The binder covers a surface of helices and connecting loops on a bacterial tetratricopeptide repeat protein, where exposed leucines and aromatic rings lie among charged side chains. All structures and effects described here are computational predictions, assessed at the interface, and none is measured.

The target sequence is: MNLDQFQASLDGDQPPEDFASALLVLWYEAKGQWERAHQIAQSMSDPEGAILHAFLHRVEGDLSNAGYWYRRAGQAPFEGSLQQERETLLQRFL

The starting antibody Fv is: VH: QVQLVQSGGEVKKPGASVKVSCKASGYTSTSFTLSWVRQAPGQGLEWMGWIKFYSGKANYEQKFQGRVTMTTDTSTGTAYMELRSLTSDDTAVYYCARFVVSDDSSSTNDLSMVWGQGTTVTVSS VL: DIQLTQSPDSLAVSLGERATINCKSSQSLDDDDDGYYILAWYQQKPGQPPKLLIYWHDKRASGVPDRFSGSGSGTDFTLTISSLQAEDVAVYYCQQEGRDTSTFGGGTKVDIK

Modelled complex:
Amino acid sequence: MNLDQFQASLDGDQPPEDFASALLVLWYEAKGQWERAHQIAQSMSDPEGAILHAFLHRVEGDLSNAGYWYRRAGQAPFEGSLQQERETLLQRFL
Amino acid sequence: QVQLVQSGGEVKKPGASVKVSCKASGYTSTSFTLSWVRQAPGQGLEWMGWIKFYSGKANYEQKFQGRVTMTTDTSTGTAYMELRSLTSDDTAVYYCARFVVSDDSSSTNDLSMVWGQGTTVTVSS
Amino acid sequence: DIQLTQSPDSLAVSLGERATINCKSSQSLDDDDDGYYILAWYQQKPGQPPKLLIYWHDKRASGVPDRFSGSGSGTDFTLTISSLQAEDVAVYYCQQEGRDTSTFGGGTKVDIK
């Protein structure tokens, strides 16, 4: 699956059945279903869970929690727009 | 564009309560963290607490524990701050505020903060 | 429970000169496994809400001119305006934001000398 196919999947009401947890987090976030995305990220192993968790806190504007989760993932806070971070995460997990 | 629009100013007597509303508009995200900050005339900024819009989970500064309640109504996109047992020391402008991270891929500095216009609460006998 | 002390309380600086504002925390804001803190700086003009200048200690917010910079760590933080302009006359506040609670400094009024 590529980025264009991921984007097209957002026209549907359900995520593709073969999405792993990381893609489900990104799919639900893109659909505006933050709480569902957050529950899935919480169940994931670090560092993948932590970096997705940090992104979700950045989406909600909780910068101190975002920073905590970036550190737990072993990386600096993302510098850029939410769309830039979302695309970076998609490139990592597709 | 994201905006926070607050309810109008109020005059209250000591012992009363006030409930200030803060409506978010121009925003499509279903979750955000909202802070409440007040400023007495001629004084500095005082943080009161935050609320997570999606869960209703709130955390209050110790000074306000037991006197403040923050709530949200997700169906209208509105947050509320209620302060009880008012005294003249509660005369202030009350602000709601939140960080906004840009979702525009063309920006290089992607964080701003949106403040409501402020709600003046005057407590006098 | 973290207190922030700003100094000076007021400052007068000539146009084009450097203005320096200090913020001191009652405890270290260095991050560790148990805590993560954000030090931010705000500008406020009369009759207006505050405006975010700096977040995460030294990052400029969207639209903030590069004459504004933040620095510091531990307990000592600084906002610098490298070349004061007329529109920079305001009160400046530091803020710490932990994961649960937040505190503002008392403010520093900046005027033109």
């Amino acid at each position: 699956m590529n980025l264009d196919q991921f984007q097209a999947s957002l026209d549907g009401d359900q995520p593709p059945e073969d999405f792993a947890s990381a893609l489900l987090v990104l799919w639900y976030e893109a659909k505006g279903q933050w709480e569902r995305a957050h529950q899935i990220a919480q169940s994931m192993s670090d560092p993948e869970g932590a970096i997705l968790h940090a992104f979700l806190h950045r989406v909600e504007g909780d910068l101190s929690n975002a920073g905590y989760w970036y550190r737990r993932a072993g990386q600096a806070p993302f510098e850029g727009s939410l769309q830039q971070e979302r695309e970076t995460l998609l490139q990592r997990f597709l | 564009q994201v905006q926070l629009v607050q309810s109008g100013g109020e005059v209250k007597k000591p012992g009363a309560s006030v409930k200030v509303s803060c409506k978010a508009s121009g925003y499509t995200s279903t979750s955000f963290t909202l802070s409440w900050v007040r400023q007495a005339p001629g004084q500095g900024l005082e943080w009161m607490g935050w609320i997570k819009f999606y869960s209703g989970k709130a955390n209050y500064e110790q000074k306000f524990q037991g006197r403040v309640t923050m709530t949200t109504d997700t169906s209208t996109g509105t947050a509320y701050m209620e302060l009880r047992s008012l005294t003249s020391d509660d005369t202030a402008v009350y602000y709601c505020a939140r960080f906004v991270v840009s979702d525009d891929s063309s920006s290089t500095n992607d964080l701003s903060m949106v403040w409501g216009q402020g709600t003046t609460v005057t407590v006098s006998s | 429970d973290i207190q922030l002390t700003q100094s000076p309380d007021s400052l007068a600086v000539s146009l084009g000169e450097r203005a320096t504002i200090n913020c001191k925390s009652s405890q270290s804001l260095d991050d560790d496994d148990d805590g993560y803190y954000i030090l931010a700086w705000y500008q406020q003009k009369p009759g207006q809400p505050p405006k975010l200048l700096i977040y995460w200690h030294d990052k400029r917010a969207s639209g903030v001119p590069d004459r504004f910079s933040g620095s510091g760590s531990g307990t000592d933080f600084t906002l610098t305006i490298s070349s004061l302009q007329a529109e920079d006359v305001a009160v400046y506040y530091c803020q710490q934001e932990g994961r649960d609670t937040s505190t503002f400094g008392g403010g520093t009024k900046v005027d033109i000398k």

The prefixes H: and L: mark the binder's heavy and light chains, each numbered sequentially, and unprefixed residues belong to the target. Initially, the heavy chain covers Trp34, Glu60 and the stretch around Leu82, the light chain covers the helix from Ser64 to Arg71, and the two meet over Leu63. Each round mutates the best design so far, called the baseline.

With H:Ser29→Arg and L:Tyr36→Phe applied in round 1, predicted binding is enhanced. The CDR-L1 ring loses its hydroxyl but still lies against Ser64, Gly67 and Tyr68, while the heavy-chain residue trades a marginal contact with Val59 for one with Gly32. Neither mutation can be credited alone, and both enter the baseline.

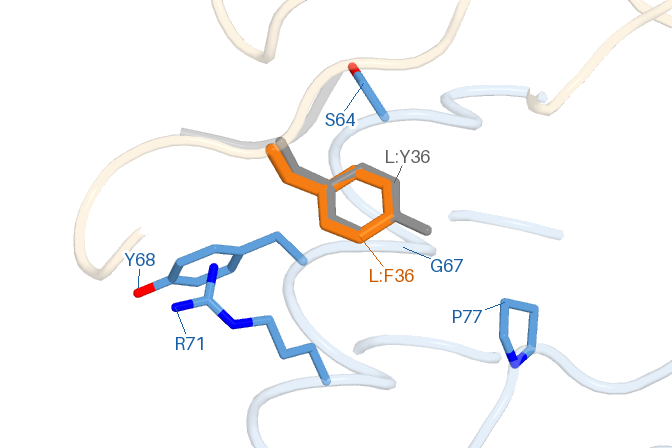
L:Tyr36→Phe is shown with the old side chain in gray, the new one in orange, and target residues Ser64, Gly67, Tyr68, Arg71 and Pro77 in blue. Only one of the repeated predictions is pictured each time, with dashes for its possible hydrogen bonds; the text follows the consensus of the predictions, so the two can differ.

If L:Phe36→Leu is made, as in round 2, the design is expected to bind worse. Leucine keeps the contact with Gly67 but loses Ser64 and Tyr68, suggesting that a branched aliphatic group cannot span this helix face as a flat ring does.

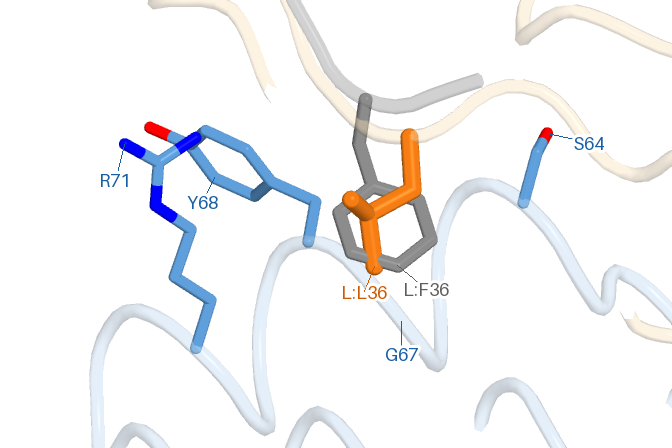
L:Phe36→Leu is shown beside Ser64, Gly67, Tyr68 and Arg71.

In round 3, H:Leu111→Met is predicted to be neutral. Both side chains rest against Leu63, so this CDR-H3 site seems to accept either hydrophobic shape. The baseline keeps leucine.

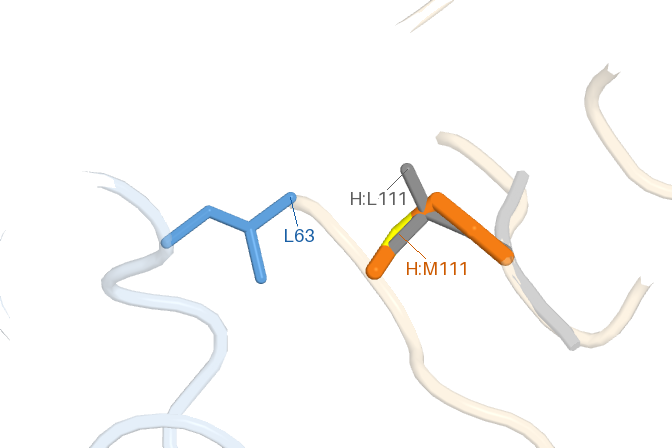
H:Leu111→Met is shown beside Leu63.

Round 4 pairs H:Ser55→Arg with H:Ser102→Tyr, making the modelled binding worse. The arginine reaches Trp34 and forms salt bridges with Glu35 and Glu60, where serine only grazes Glu35. However, H:Tyr54 loses its own contact with Glu35, and H:Tyr102 lacks the serine's main-chain hydrogen bond to Leu82. The new charge pairs apparently fail to offset these losses, and neither mutation is kept.

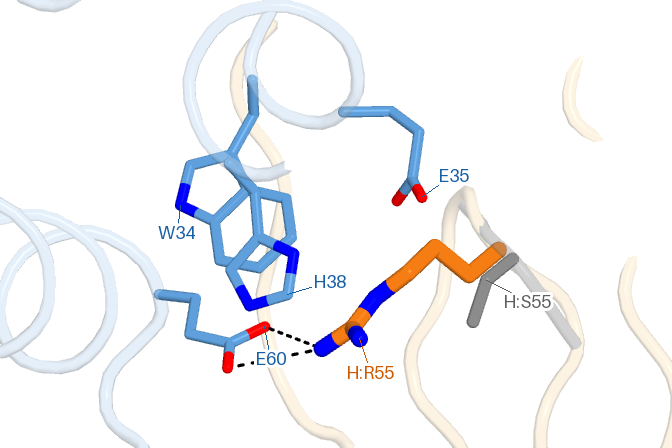
H:Ser55→Arg is shown with Trp34, Glu35, His38 and Glu60.

Computationally, the binder carrying L:Asp31→Asn in round 5 binds comparably to the baseline. Either residue lies against Arg71, which suggests that this particular negative charge is dispensable. The aspartate stays.

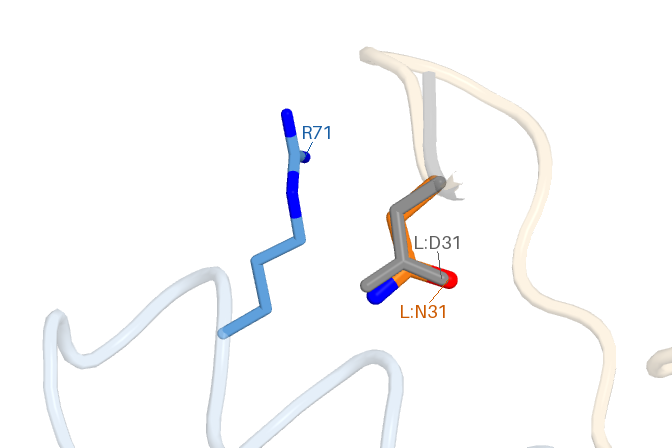
L:Asp31→Asn is shown beside Arg71.

The expectation for round 6 is that L:Arg99→Ser weakens binding. The CDR-L3 arginine hydrogen-bonds to Asn65 and lies along both Asn65 and Tyr68. Serine only brushes Ser64, probably because it is too short to reach the same partners.

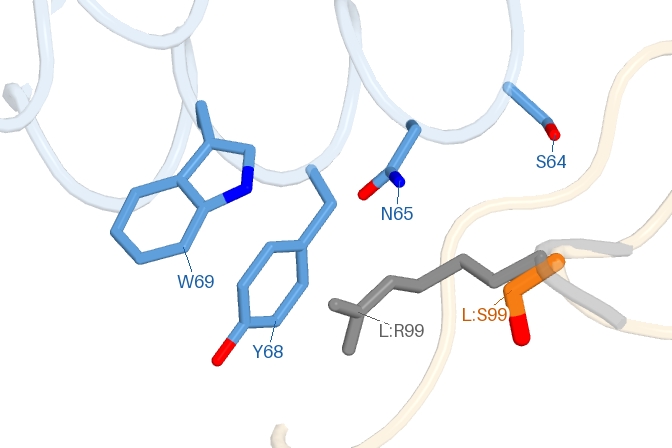
L:Arg99→Ser is shown with Ser64, Asn65, Tyr68 and Trp69.

With H:Phe32→Leu and H:Asp110→Asn applied in round 7, predicted binding is reduced. H:Leu32 remains at the fringe of Glu60, and H:Asn110 adds a hydrogen bond to the backbone of Gly80. Elsewhere, H:Arg29 gains a salt bridge to Glu29, but H:Tyr54 leaves Glu35 and L:Gly35 loses its bond to Arg71. These mixed changes identify no single cause.

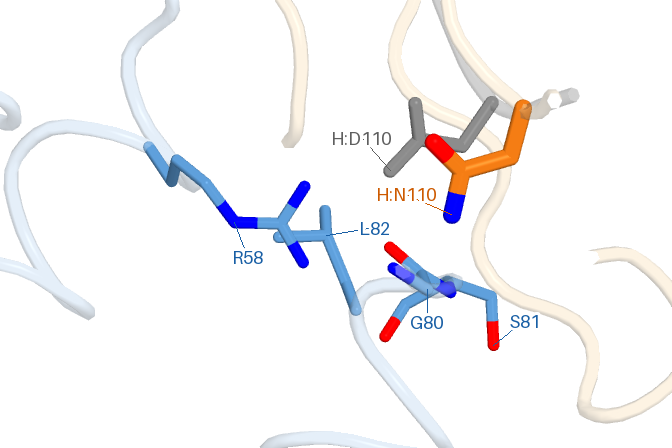
H:Asp110→Asn is shown with Arg58, Gly80, Ser81 and Leu82.

If H:Ser102→Trp is made, as in round 8, the design is expected to bind worse. The main-chain bond to Leu82 disappears, as it does with tyrosine, and so does the bond from the H:Asp104 backbone to Ser81. A bulky side chain plausibly keeps CDR-H3 from approaching closely enough.

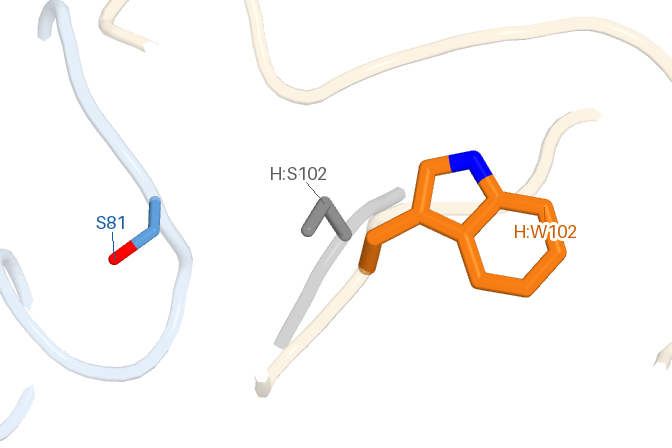
H:Ser102→Trp is shown beside Ser81.

In round 9, L:Gly98→His is predicted to be a large setback. The glycine backbone hydrogen-bonds to Ser64, whereas histidine holds no stable contact with the target. CDR-L1 also changes its grip, with L:Asp31 and L:Asp32 releasing Arg71 as L:Asp34 engages it. Glycine's small size or conformational freedom may be needed here.

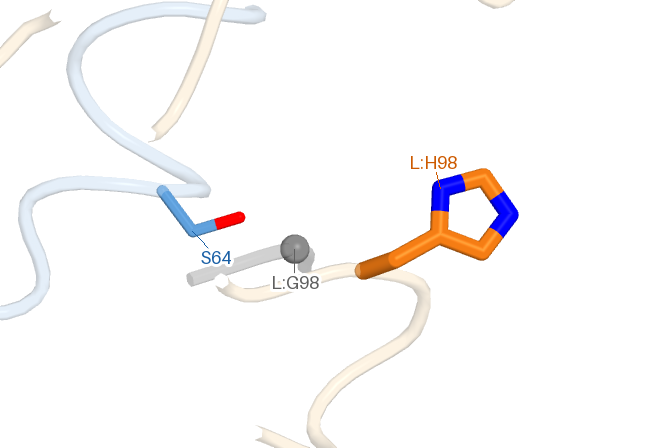
L:Gly98→His is shown beside Ser64.

Round 10 introduces L:Gly35→Asp, making the modelled binding better. The backbone bond to Arg71 persists, and L:Trp56 gains a contact with Gly67. The new carboxylate has no direct partner, so the cause is uncertain, although it may steady the loop or attract Arg71 from a distance. The mutation joins the baseline.

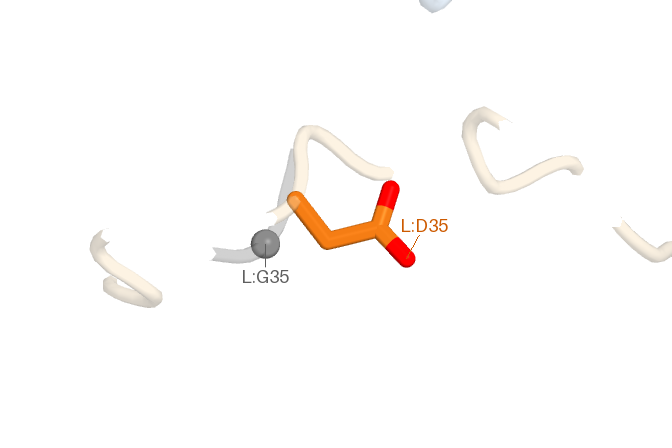
L:Gly35→Asp is shown, with no target residue close enough to draw.

Computationally, the binder carrying H:Ser107→Glu in round 11 binds about as well as the baseline. The serine's backbone bond to Gln84 is lost and glutamate finds no lasting partner, so that bond seems to contribute little. Serine is retained.

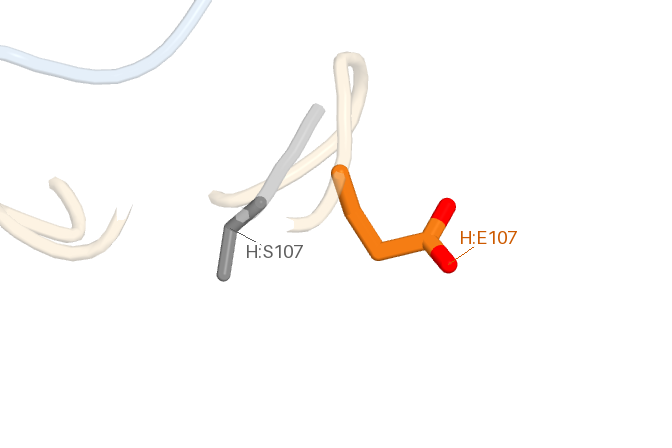
H:Ser107→Glu is shown, with no target residue within drawing range.

The expectation for round 12 is that H:Val101→Ile strengthens binding. In the baseline, valine rests on Leu82, while isoleucine touches both Leu82 and Arg58. Its extra carbon probably fills space between them while preserving the β-branched shape. Isoleucine is carried forward.

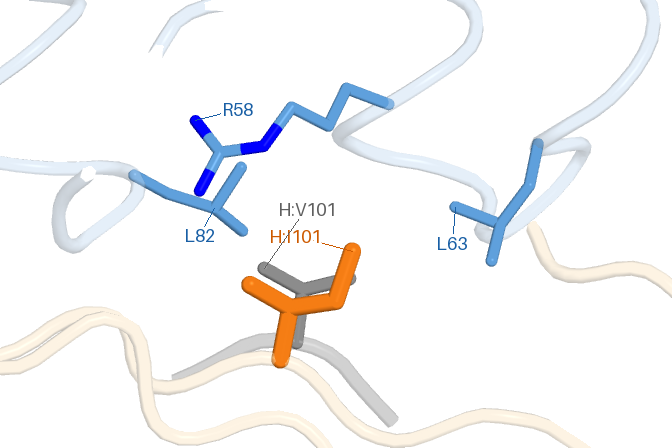
H:Val101→Ile is shown with Arg58, Leu63 and Leu82.

With H:Ile101→Phe and L:Phe36→Gln applied in round 13, predicted binding is sharply reduced. H:Phe101 still meets Arg58 and Leu82. L:Gln36 stays against Ser64, Gly67 and Tyr68, but loses the Arg71 contact and backbone bond to Ser64 that L:Phe36 makes in the current baseline. A flexible amide may replace the ring poorly, though crowding by H:Phe101 could also contribute.

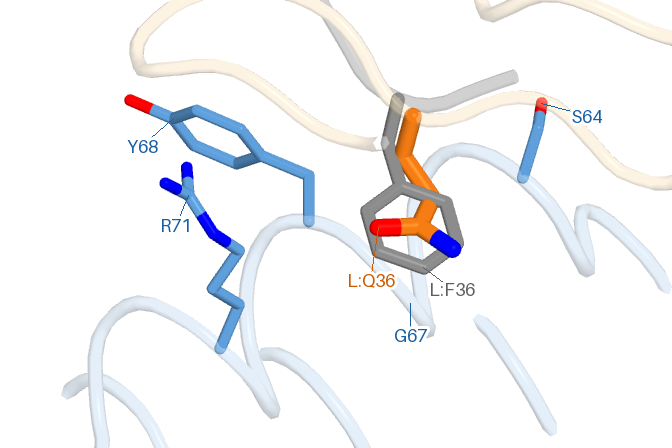
L:Phe36→Gln is shown with Ser64, Gly67, Tyr68 and Arg71.

If L:Phe36→Leu is made on this baseline, as in round 14, the design is expected to bind far worse. Leucine touches Gly67 and Tyr68 but gives up Ser64 and Arg71. Backbone bonds from L:Asp33 and L:Asp35 to Arg71 and from L:Arg99 to Ser64 also vanish, although L:Asp31 gains one to Arg71. The ring appears to support the surrounding network, which may explain why the penalty exceeds that of round 2.

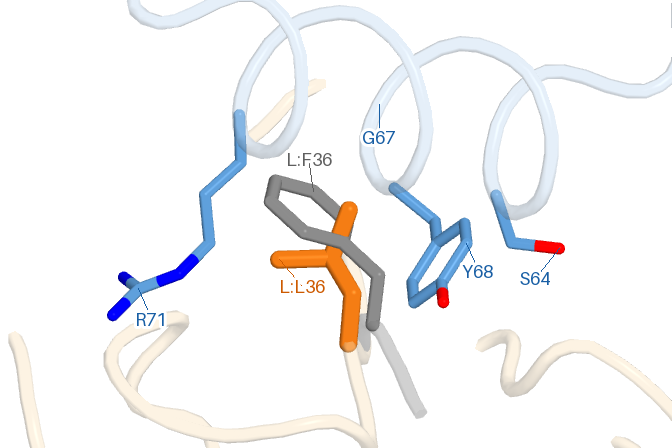
L:Phe36→Leu is shown against Ser64, Gly67, Tyr68 and Arg71.

In round 15, L:Asp35→Gly together with L:Tyr55→Arg is predicted to be a major setback. The restored glycine keeps the backbone bond to Arg71, and the framework arginine contacts Leu63 more fully than tyrosine does. Yet L:Asp33 loses its backbone bond to Arg71, and L:Phe36 and L:Arg99 lose theirs to Ser64 as L:Glu97 gains one. Both undoing round 10 and placing a charge against a leucine could be costly.

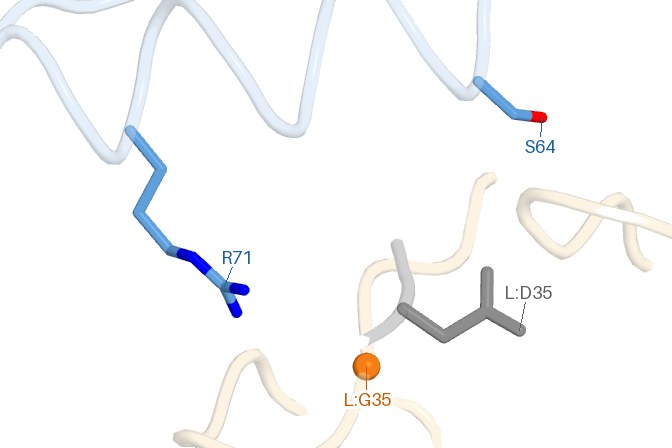
L:Asp35→Gly is shown with Ser64 and Arg71.

Round 16 introduces L:Ile38→Phe, making the modelled binding worse. Both residues sit against Leu63 and Ser64, but the backbone bonds from L:Phe36 and L:Arg99 to Ser64 are lost. The larger ring may displace its neighbours, a cost that new hydrogen bonds from L:Trp56 and L:Glu97 do not seem to repay.

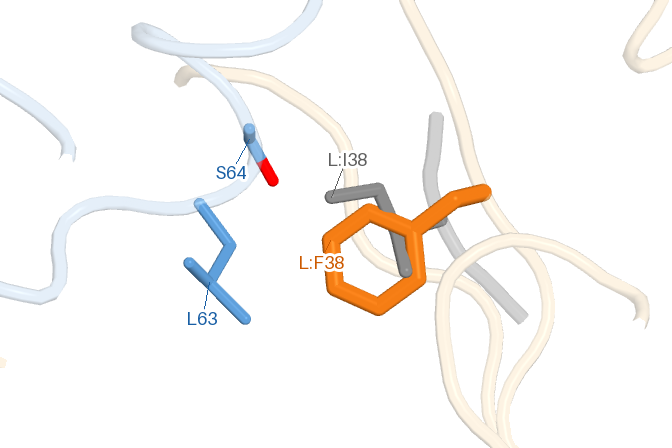
L:Ile38→Phe is shown with Leu63 and Ser64.

Computationally, the binder carrying H:Ser102→Val and H:Ser106→His in round 17 binds far less favorably than the baseline. The serines' backbone bonds to Leu82 and Gln84, respectively, disappear, and neither replacement stays in touch with the target. H:Asp103 also loses Leu82, its hydrogen bond to Gln83 and its salt bridge with Arg86. This stretch of CDR-H3 seems to disengage, though the effects of the two mutations cannot be separated.

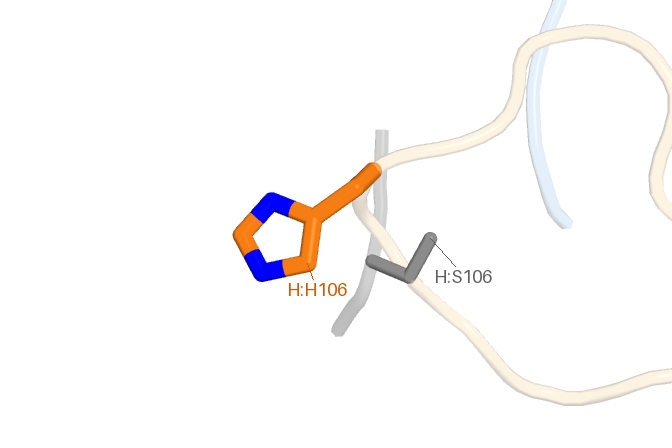
H:Ser106→His is shown with the old binder laid onto the new pose and no target residue close enough to draw.

The best design is that of round 12, which carries H:Ser29→Arg, H:Val101→Ile, L:Gly35→Asp and L:Tyr36→Phe. It is predicted to bind far better than the starting Fv, through a confidently modelled interface.

Its sequence is: VH: QVQLVQSGGEVKKPGASVKVSCKASGYTRTSFTLSWVRQAPGQGLEWMGWIKFYSGKANYEQKFQGRVTMTTDTSTGTAYMELRSLTSDDTAVYYCARFVISDDSSSTNDLSMVWGQGTTVTVSS VL: DIQLTQSPDSLAVSLGERATINCKSSQSLDDDDDDFYILAWYQQKPGQPPKLLIYWHDKRASGVPDRFSGSGSGTDFTLTISSLQAEDVAVYYCQQEGRDTSTFGGGTKVDIK

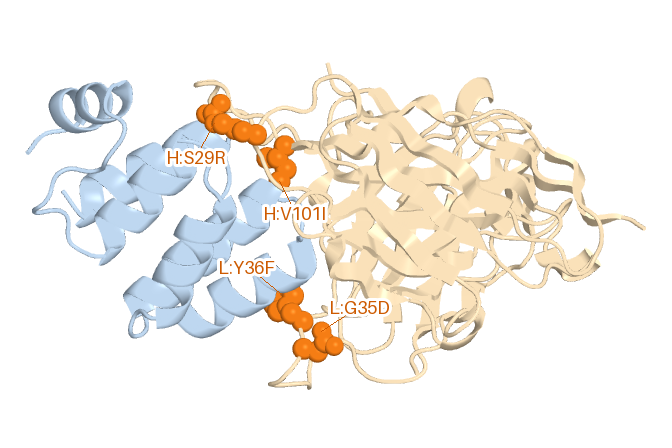
The final complex is shown with the target in pale blue, the binder in pale orange, and side chains that differ from the start as orange spheres.

Along the helix from Leu63 to Arg71, the predictions favor an aromatic ring at L:Phe36, a compact aliphatic group at L:Ile38, no side chain at L:Gly98 and a long hydrogen-bonding one at L:Arg99. They also prefer L:Asp35 to glycine in the loop whose backbone holds Arg71. Around Leu82, they favor a branched hydrophobe at H:Ile101 and a small residue at H:Ser102, which appears to let the main chains pair while H:Asp103 reaches Arg86. The salt bridges from H:Lys52 to Glu60 and Asp62 and the packing of L:Trp56 on Leu63 persist, but are untested by mutation.

The substitutions tried at L:Asp31, H:Ser107 and H:Leu111 make little predicted difference. The changes to avoid are removing the ring of L:Phe36, shortening L:Arg99, and adding bulk at L:Ile38, L:Gly98 or H:Ser102, where larger side chains come with lost backbone hydrogen bonds in the models.